The target is an RNA-binding protein from a Betaproteobacteria bacterium, possibly a single domain of it.

Target sequence (residues cited without a prefix): MIKLDLAHLSREDLENAVMERCSQFGSVSQVVIVQDSANYTFALAAVEMSTAAEKMAVLRNLGDSLVDDTVVIRIEQQ

Starting antibody Fv (heavy chain H: and light chain L:, each numbered sequentially): VH: QVQLQQPGTDLVKPGASVKLSCKASGYTFTSWIIHWVKQRPGQGLEWIGNIWPGDGNTNQNEKFKNKATLTVDKSSSTAYMHLSSLTSEDSAVYYCAILIVDADYWGQGTTLTVSS VL: DIVMTQSQKFMSTSVGDRVSVTCKASQNIGNVLAWYQQKPGQSPKALIYSASSRYSGVPDRFTGSGSGTDFTLTISDVQSEDLTEYFCEQSYSKPLTFGGGTKLEIK

Predicted starting complex, target first:
Amino acid sequence: MIKLDLAHLSREDLENAVMERCSQFGSVSQVVIVQDSANYTFALAAVEMSTAAEKMAVLRNLGDSLVDDTVVIRIEQQ
Amino acid sequence: QVQLQQPGTDLVKPGASVKLSCKASGYTFTSWIIHWVKQRPGQGLEWIGNIWPGDGNTNQNEKFKNKATLTVDKSSSTAYMHLSSLTSEDSAVYYCAILIVDADYWGQGTTLTVSS
Amino acid sequence: DIVMTQSQKFMSTSVGDRVSVTCKASQNIGNVLAWYQQKPGQSPKALIYSASSRYSGVPDRFTGSGSGTDFTLTISDVQSEDLTEYFCEQSYSKPLTFGGGTKLEIK
Repeated sequence: MIKLDLAHLSREDLENAVMERCSQFGSVSQVVIVQDSANYTFALAAVEMSTAAEKMAVLRNLGDSLVDDTVVIRIEQQ
Repeated sequence: QVQLQQPGTDLVKPGASVKLSCKASGYTFTSWIIHWVKQRPGQGLEWIGNIWPGDGNTNQNEKFKNKATLTVDKSSSTAYMHLSSLTSEDSAVYYCAILIVDADYWGQGTTLTVSS
Repeated sequence: DIVMTQSQKFMSTSVGDRVSVTCKASQNIGNVLAWYQQKPGQSPKALIYSASSRYSGVPDRFTGSGSGTDFTLTISDVQSEDLTEYFCEQSYSKPLTFGGGTKLEIK
């Protein structure tokens, strides 16, 4: 889970912020916002890493779950 | 060399609070998330939560929501865990750890004894 | 919370033997499982991540296998230093949870 300013950040800003945080664990292939809240209480980011080891590290440290072998990270309003 | 330094022991009275320290060295402190883990004799390991020193973001086990508060001091490269309203159930070894790709780094652990 | 069960608290073995430590998850966790070794008075040491991948410096006599709910750590050619405690950890979902541990002792 990551806390970001959902009320003021664009979708692109959210993707970049998630990418920055995941980059501590290696090469980030993709970040996509797959769900956001109309009231800015939460969002979900799908994250793809270049290797299985990097994916595991993201999941252990930041991610909330796997969905179809993809790490999903919950973003909450800061 | 990546190191996490923890005091070896701490002795406190029931009802008091304590702030356990984890001093990091050998890497850029804001780069890696620090986890906290509790180990009671015969009870195994329990994950308390983690903190990203870059922005202070935390993830905590709901079990410890009202017991533990995680913070960092960037200027001293030190992570802290504040434990409140101490009881004998809080007597344990507390570890800080970094869990990254192909490496785990663990502190030596602090043995907390809560005794009247 | 995902419960990690190691049904054997103690296992007897001899130096040179092959021994298998098992771990069962209360739900499907894919391969998102790690194995740790812990010697008395020491912090845990990671052995295996992603169910079957060895950490750097871990001897190849340590082998992880399984997926879903049933996982195994196998130690071939057991050494005297291996006669200690092993536990699994899932990081599939928060909170991270650990098995109760299995202590290997001399037969």

All structures and effects here are model predictions, and none has been checked by experiment.

## Design 1: H:L99T

Consider H:L99T, in CDR-H3. Does it raise, lower, or preserve predicted binding to the target?

It lowers it sharply, so the starting design remains the reference. H:L99 rests against R60, and its backbone hydrogen-bonds to N61. With threonine, the model cannot settle on a pose. A short, polar, beta-branched side chain may be a poor substitute for leucine's hydrophobic reach.

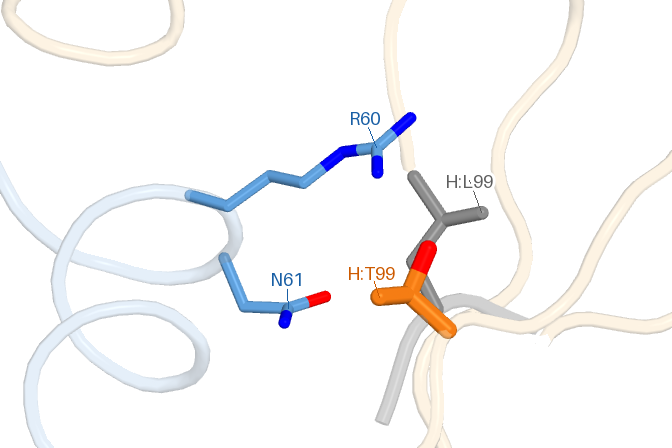
H:L99T beside R60 and N61, with the old side chain gray, the new one orange and target residues blue. In every panel, a dashed line is a polar contact in that particular model; the discussion ignores those that don't recur across predictions.

## Design 2: L:K94Y

What is the expected affinity change for the L:K94Y variant, in CDR-L3?

A decrease, and the reference stands. The lysine hydrogen-bonds to the backbone of L59, R60 and G63, where a target helix ends. Tyrosine yields no reliable pose; its large ring probably cannot reproduce those bonds in the available space.

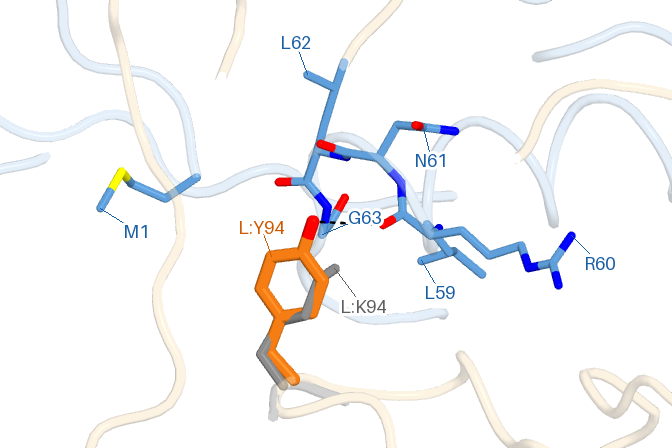
L:K94Y with M1 and the stretch from L59 to G63.

## Design 3: H:S31R

Is the target predicted to be bound less tightly after H:S31R, in CDR-H1?

No, much more tightly, and this becomes the reference. Serine and arginine both only graze Q24, so direct contacts do not explain the gain. Longer-range attraction to the acidic target is one possibility.

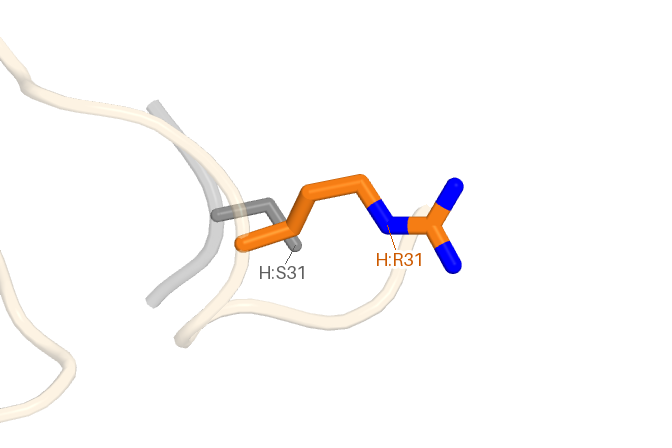
H:S31R, with no target residue near enough to draw.

## Design 4: H:R31D

What is your best estimate: does H:R31D strengthen, weaken or preserve binding?

It weakens it greatly, by this estimate, so arginine stays. Aspartate also just brushes Q24, but two hydrogen bonds disappear elsewhere: from the H:I33 backbone to Q24, and from L:K94 to the R60 backbone. Together, the variants at this position suggest a preference for positive charge.

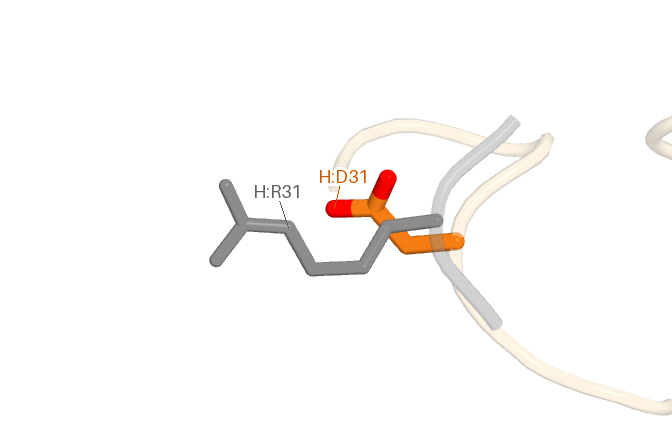
H:R31D, with no target residue within drawing range.

## Design 5: L:K94S and L:L96A

After L:K94S and L:L96A, both in CDR-L3, is the antibody expected to bind more or less avidly?

Far less avidly, it seems, and neither replacement is kept. Lysine's hydrogen bonds give way to a single backbone-to-backbone bond with D64, while alanine loses leucine's faint contact with R60. Shortening both side chains may leave R60 poorly enclosed, though their separate effects are unknown.

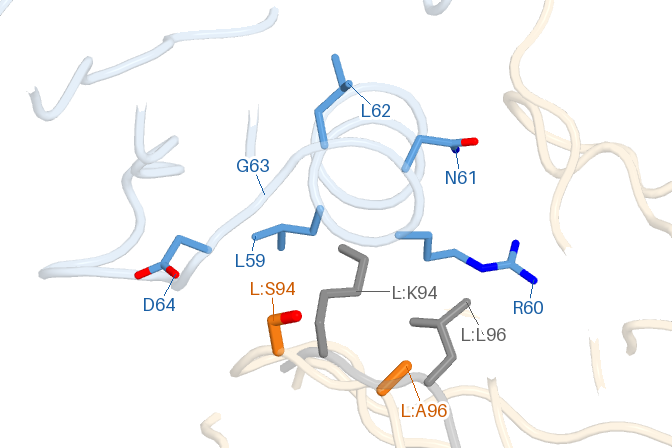
L:K94S and L:L96A with target residues L59 to D64.

## Design 6: L:L33Y and L:K94H

Up, down, or flat: predicted binding after L:L33Y in CDR-L1 and L:K94H in CDR-L3?

Up, and both enter the reference. Histidine hydrogen-bonds to the R60 backbone and lies against L62 and G63, so a compact polar ring appears to fit. L:Y33 grazes M56, where leucine had no lasting target contact.

Elsewhere, H:D104 forms a salt bridge with R60, and L:S91 gains M56 packing and a hydrogen bond to R60. The H:I33 contact with L62 and the H:N59 packing on M1 are lost. Neither replacement can be credited alone.

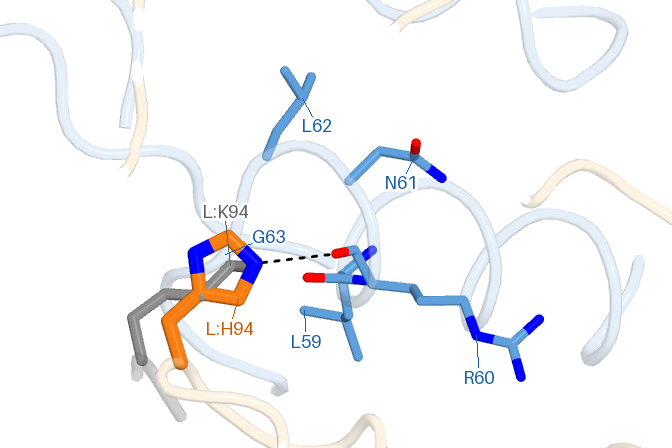
L:K94H with target residues L59 to G63.

## Design 7: H:D55M and L:L96I

Consider H:D55M in CDR-H2 with L:L96I in CDR-L3. Do they raise, lower, or preserve modelled binding?

They lower it markedly and are dropped. Methionine touches I2, K3 and R21 but gives up aspartate's salt bridge with R21. Isoleucine meets R60 as leucine does. The H:I33 bond to Q24, H:I100 packing on F25 and the H:D104 bridge to R60 also go. Losing the R21 charge pair is a plausible cause, although it is not isolated.

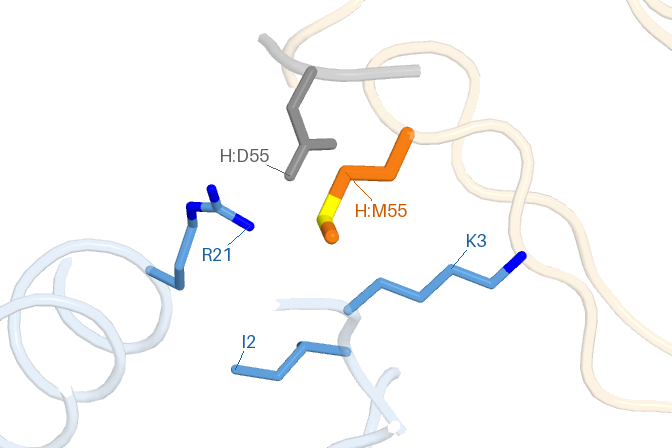
H:D55M with I2, K3 and R21.

## Design 8: H:L99M

What affinity change is expected for the H:L99M variant?

None to speak of, so the reference keeps leucine. Methionine preserves both the packing against R60 and the backbone bond to N61. Given the threonine result, this site seems to need a fairly long hydrophobic side chain.

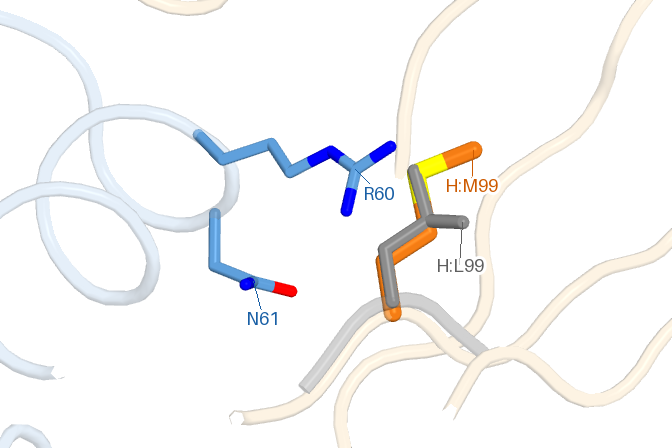
H:L99M beside R60 and N61.

## Design 9: L:H94W

Will the target be held less tightly in the model after L:H94W?

Yes, far less tightly, and histidine stays. Tryptophan adds N61 to the contacts with L62 and G63, but hydrogen-bonds to the backbone of L59 instead of R60. The H:D104 salt bridge with R60 is lost. As with tyrosine, a larger ring may disturb the fit around R60.

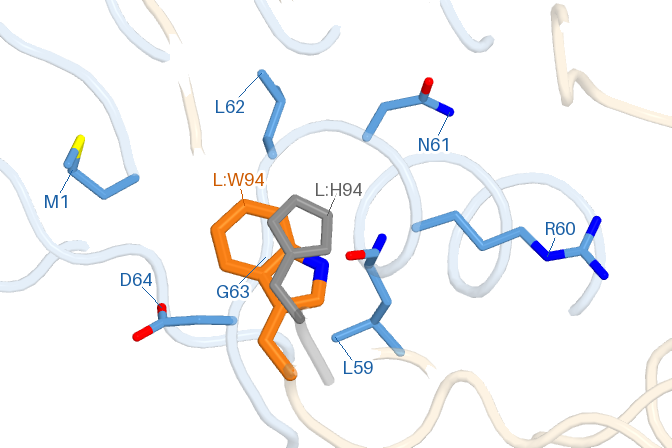
L:H94W with M1 and residues L59 to D64.

## Design 10: H:G54K

Would you estimate that H:G54K, in CDR-H2, strengthens, weakens or preserves binding?

It strengthens it, by this prediction, giving a new reference. Glycine makes no consistent contact, whereas lysine lies along E20 and forms a salt bridge with it. H:W52 also gains contact with Q24, and L:H94 with R60. The likely benefit is a complementary charge placed within reach of an acidic helix residue.

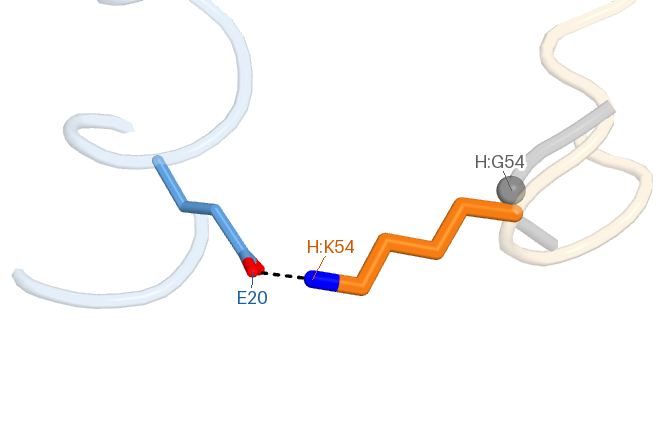
H:G54K beside E20.

## Design 11: L:E89D and L:L96F

After L:E89D and L:L96F, both in CDR-L3, does the modelled antibody bind more or less avidly?

Less avidly, it appears, and the pair is set aside. Aspartate retains the salt bridge with R60, and phenylalanine still contacts R60. However, L:H94 loses its bond to the R60 backbone and its packing on R60 and L62. The shorter acid, the bulkier ring or both may shift the loop.

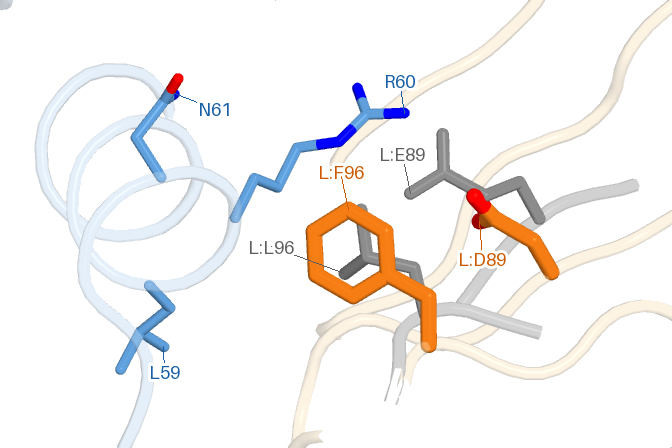
L:E89D and L:L96F with L59, R60 and N61.

## Design 12: H:W52H

Is computed binding up, down, or flat after H:W52H, in CDR-H2?

Down, leaving the reference unchanged. Tryptophan spans E20, R21 and Q24 along one helix, while histidine reaches only R21. H:I33 loses its bond and packing with Q24, and L:H94 its packing with R60. The smaller ring probably covers too little of the helix.

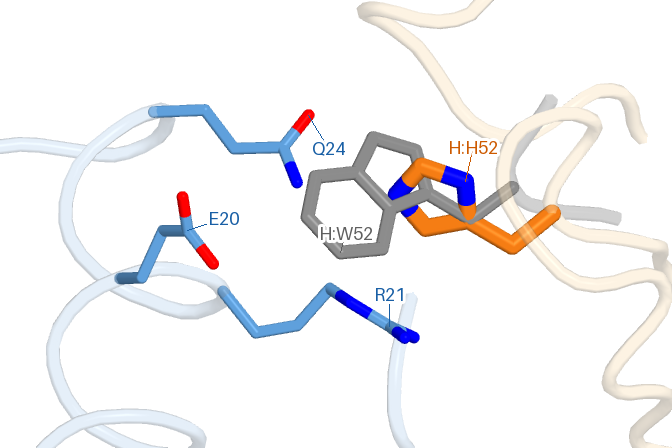
H:W52H with E20, R21 and Q24.

## Design 13: L:S50T

Consider L:S50T, in CDR-L2. Is it predicted to raise, lower, or preserve binding?

It preserves it, and serine is retained. Threonine's extra methyl group turns glancing contacts with A52, A53 and M56 into firmer packing. This helix face seems to accept the addition without rewarding it.

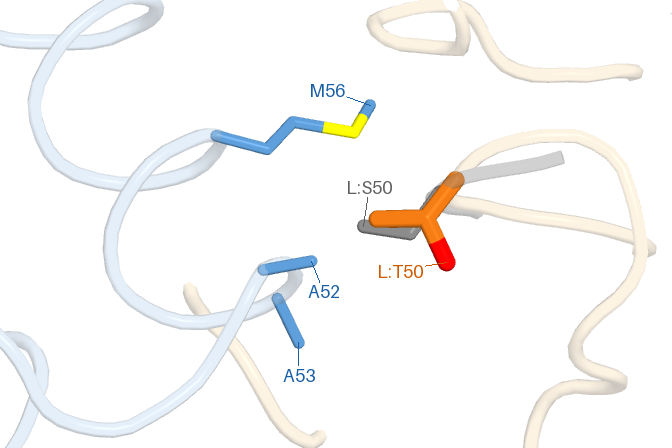
L:S50T with A52, A53 and M56.

## Design 14: H:D55P and L:S50D

What is the expected affinity change with H:D55P and L:S50D together?

A large decrease, so neither is carried forward. Proline touches R21 but cannot form the salt bridge, and may constrain CDR-H2. L:D50 contacts only A52, bringing a charge to a nonpolar patch. H:W52 gains L62 but loses E20, and H:I33 lets go of Q24. Either replacement could be responsible, though both designs that remove H:D55 fare much worse.

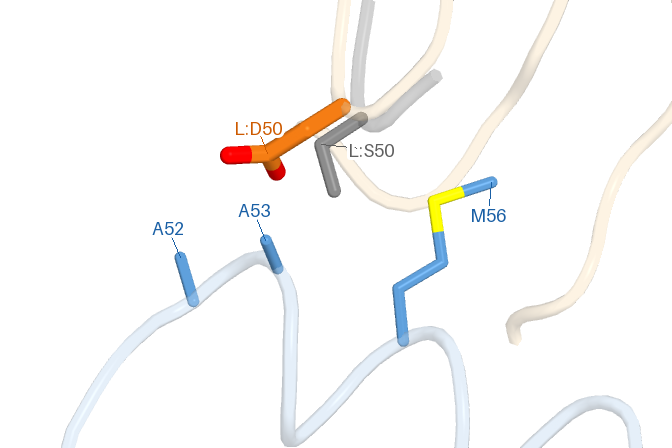
L:S50D with A52, A53 and M56.

## Design 15: L:S91G

Will the target be bound less tightly after L:S91G in CDR-L3, according to the model?

No, about equally tightly, and the reference keeps serine. Serine contacts M56 and R60 and hydrogen-bonds to R60; glycine only skims these two and L59. L:Y49 also loses M56, and L:Y55 its bond to R60. The contacts do not explain why these losses cost so little, though R60's other partners may suffice.

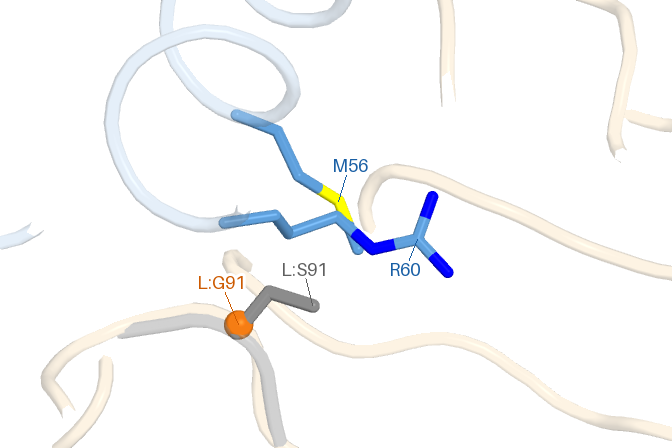
L:S91G with M56 and R60.

## Design 16: H:W52Q

By your best estimate, does H:W52Q strengthen, weaken or preserve binding?

It weakens it, by this estimate, and tryptophan stays. Glutamine scarcely reaches R21 and Q24 and loses E20, while H:I33 again loses its bond and packing with Q24. Like histidine, it suggests that a broad aromatic surface matters here.

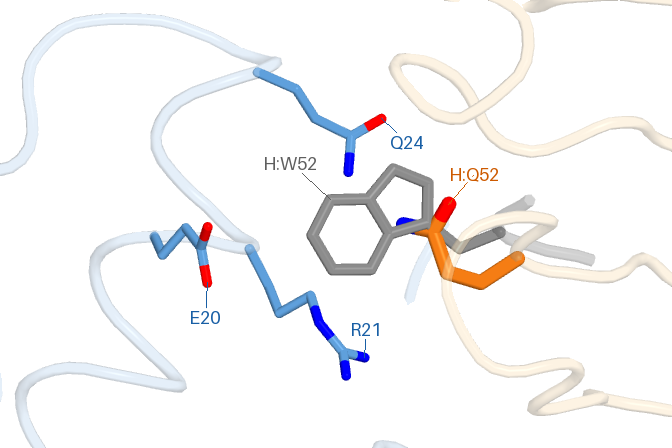
H:W52Q with E20, R21 and Q24.

## What the predictions favor

The best design overall is design 10, which carries H:S31R, H:G54K, L:L33Y and L:K94H. It has a confidently modelled interface and is predicted to bind much better than the start.

Final sequence: VH: QVQLQQPGTDLVKPGASVKLSCKASGYTFTRWIIHWVKQRPGQGLEWIGNIWPKDGNTNQNEKFKNKATLTVDKSSSTAYMHLSSLTSEDSAVYYCAILIVDADYWGQGTTLTVSS VL: DIVMTQSQKFMSTSVGDRVSVTCKASQNIGNVYAWYQQKPGQSPKALIYSASSRYSGVPDRFTGSGSGTDFTLTISDVQSEDLTEYFCEQSYSHPLTFGGGTKLEIK

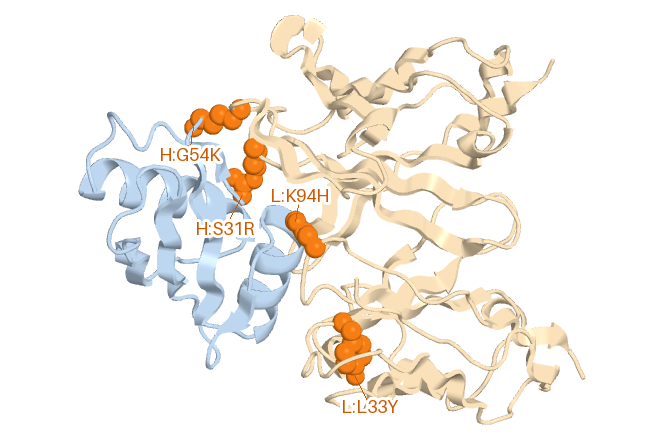
The final complex, with the target pale blue, the antibody pale orange and side chains that differ from the start as orange spheres.

The modelled interface centers on R60 and N61. R60 pairs with the acidic L:E89, hydrogen-bonds to L:Y36, L:Y55 and L:S91, and rests against L:L96 and H:L99. N61 is held by H:H35, H:N50 and the H:L99 backbone. Here the predictions favor leucine or methionine at H:99, and lysine or histidine at L:94 to bond with the target backbone.

Along the helix bearing E20, R21 and Q24, they favor tryptophan at H:52, lysine at H:54 facing E20, and arginine at H:31. Aspartate at H:55, facing R21, also looks worth keeping, although it is only ever replaced alongside another change. H:I100 and H:V101 supply hydrophobic cover for F25, while small neutral residues suffice at L:50 and L:91.

The predictions argue against threonine at H:99, tyrosine or tryptophan at L:94, aspartate at H:31 and smaller polar residues at H:52. Paired replacements add a more tentative warning against removing the charge at H:55, adding one at L:50, or reshaping L:89 and L:96 around R60.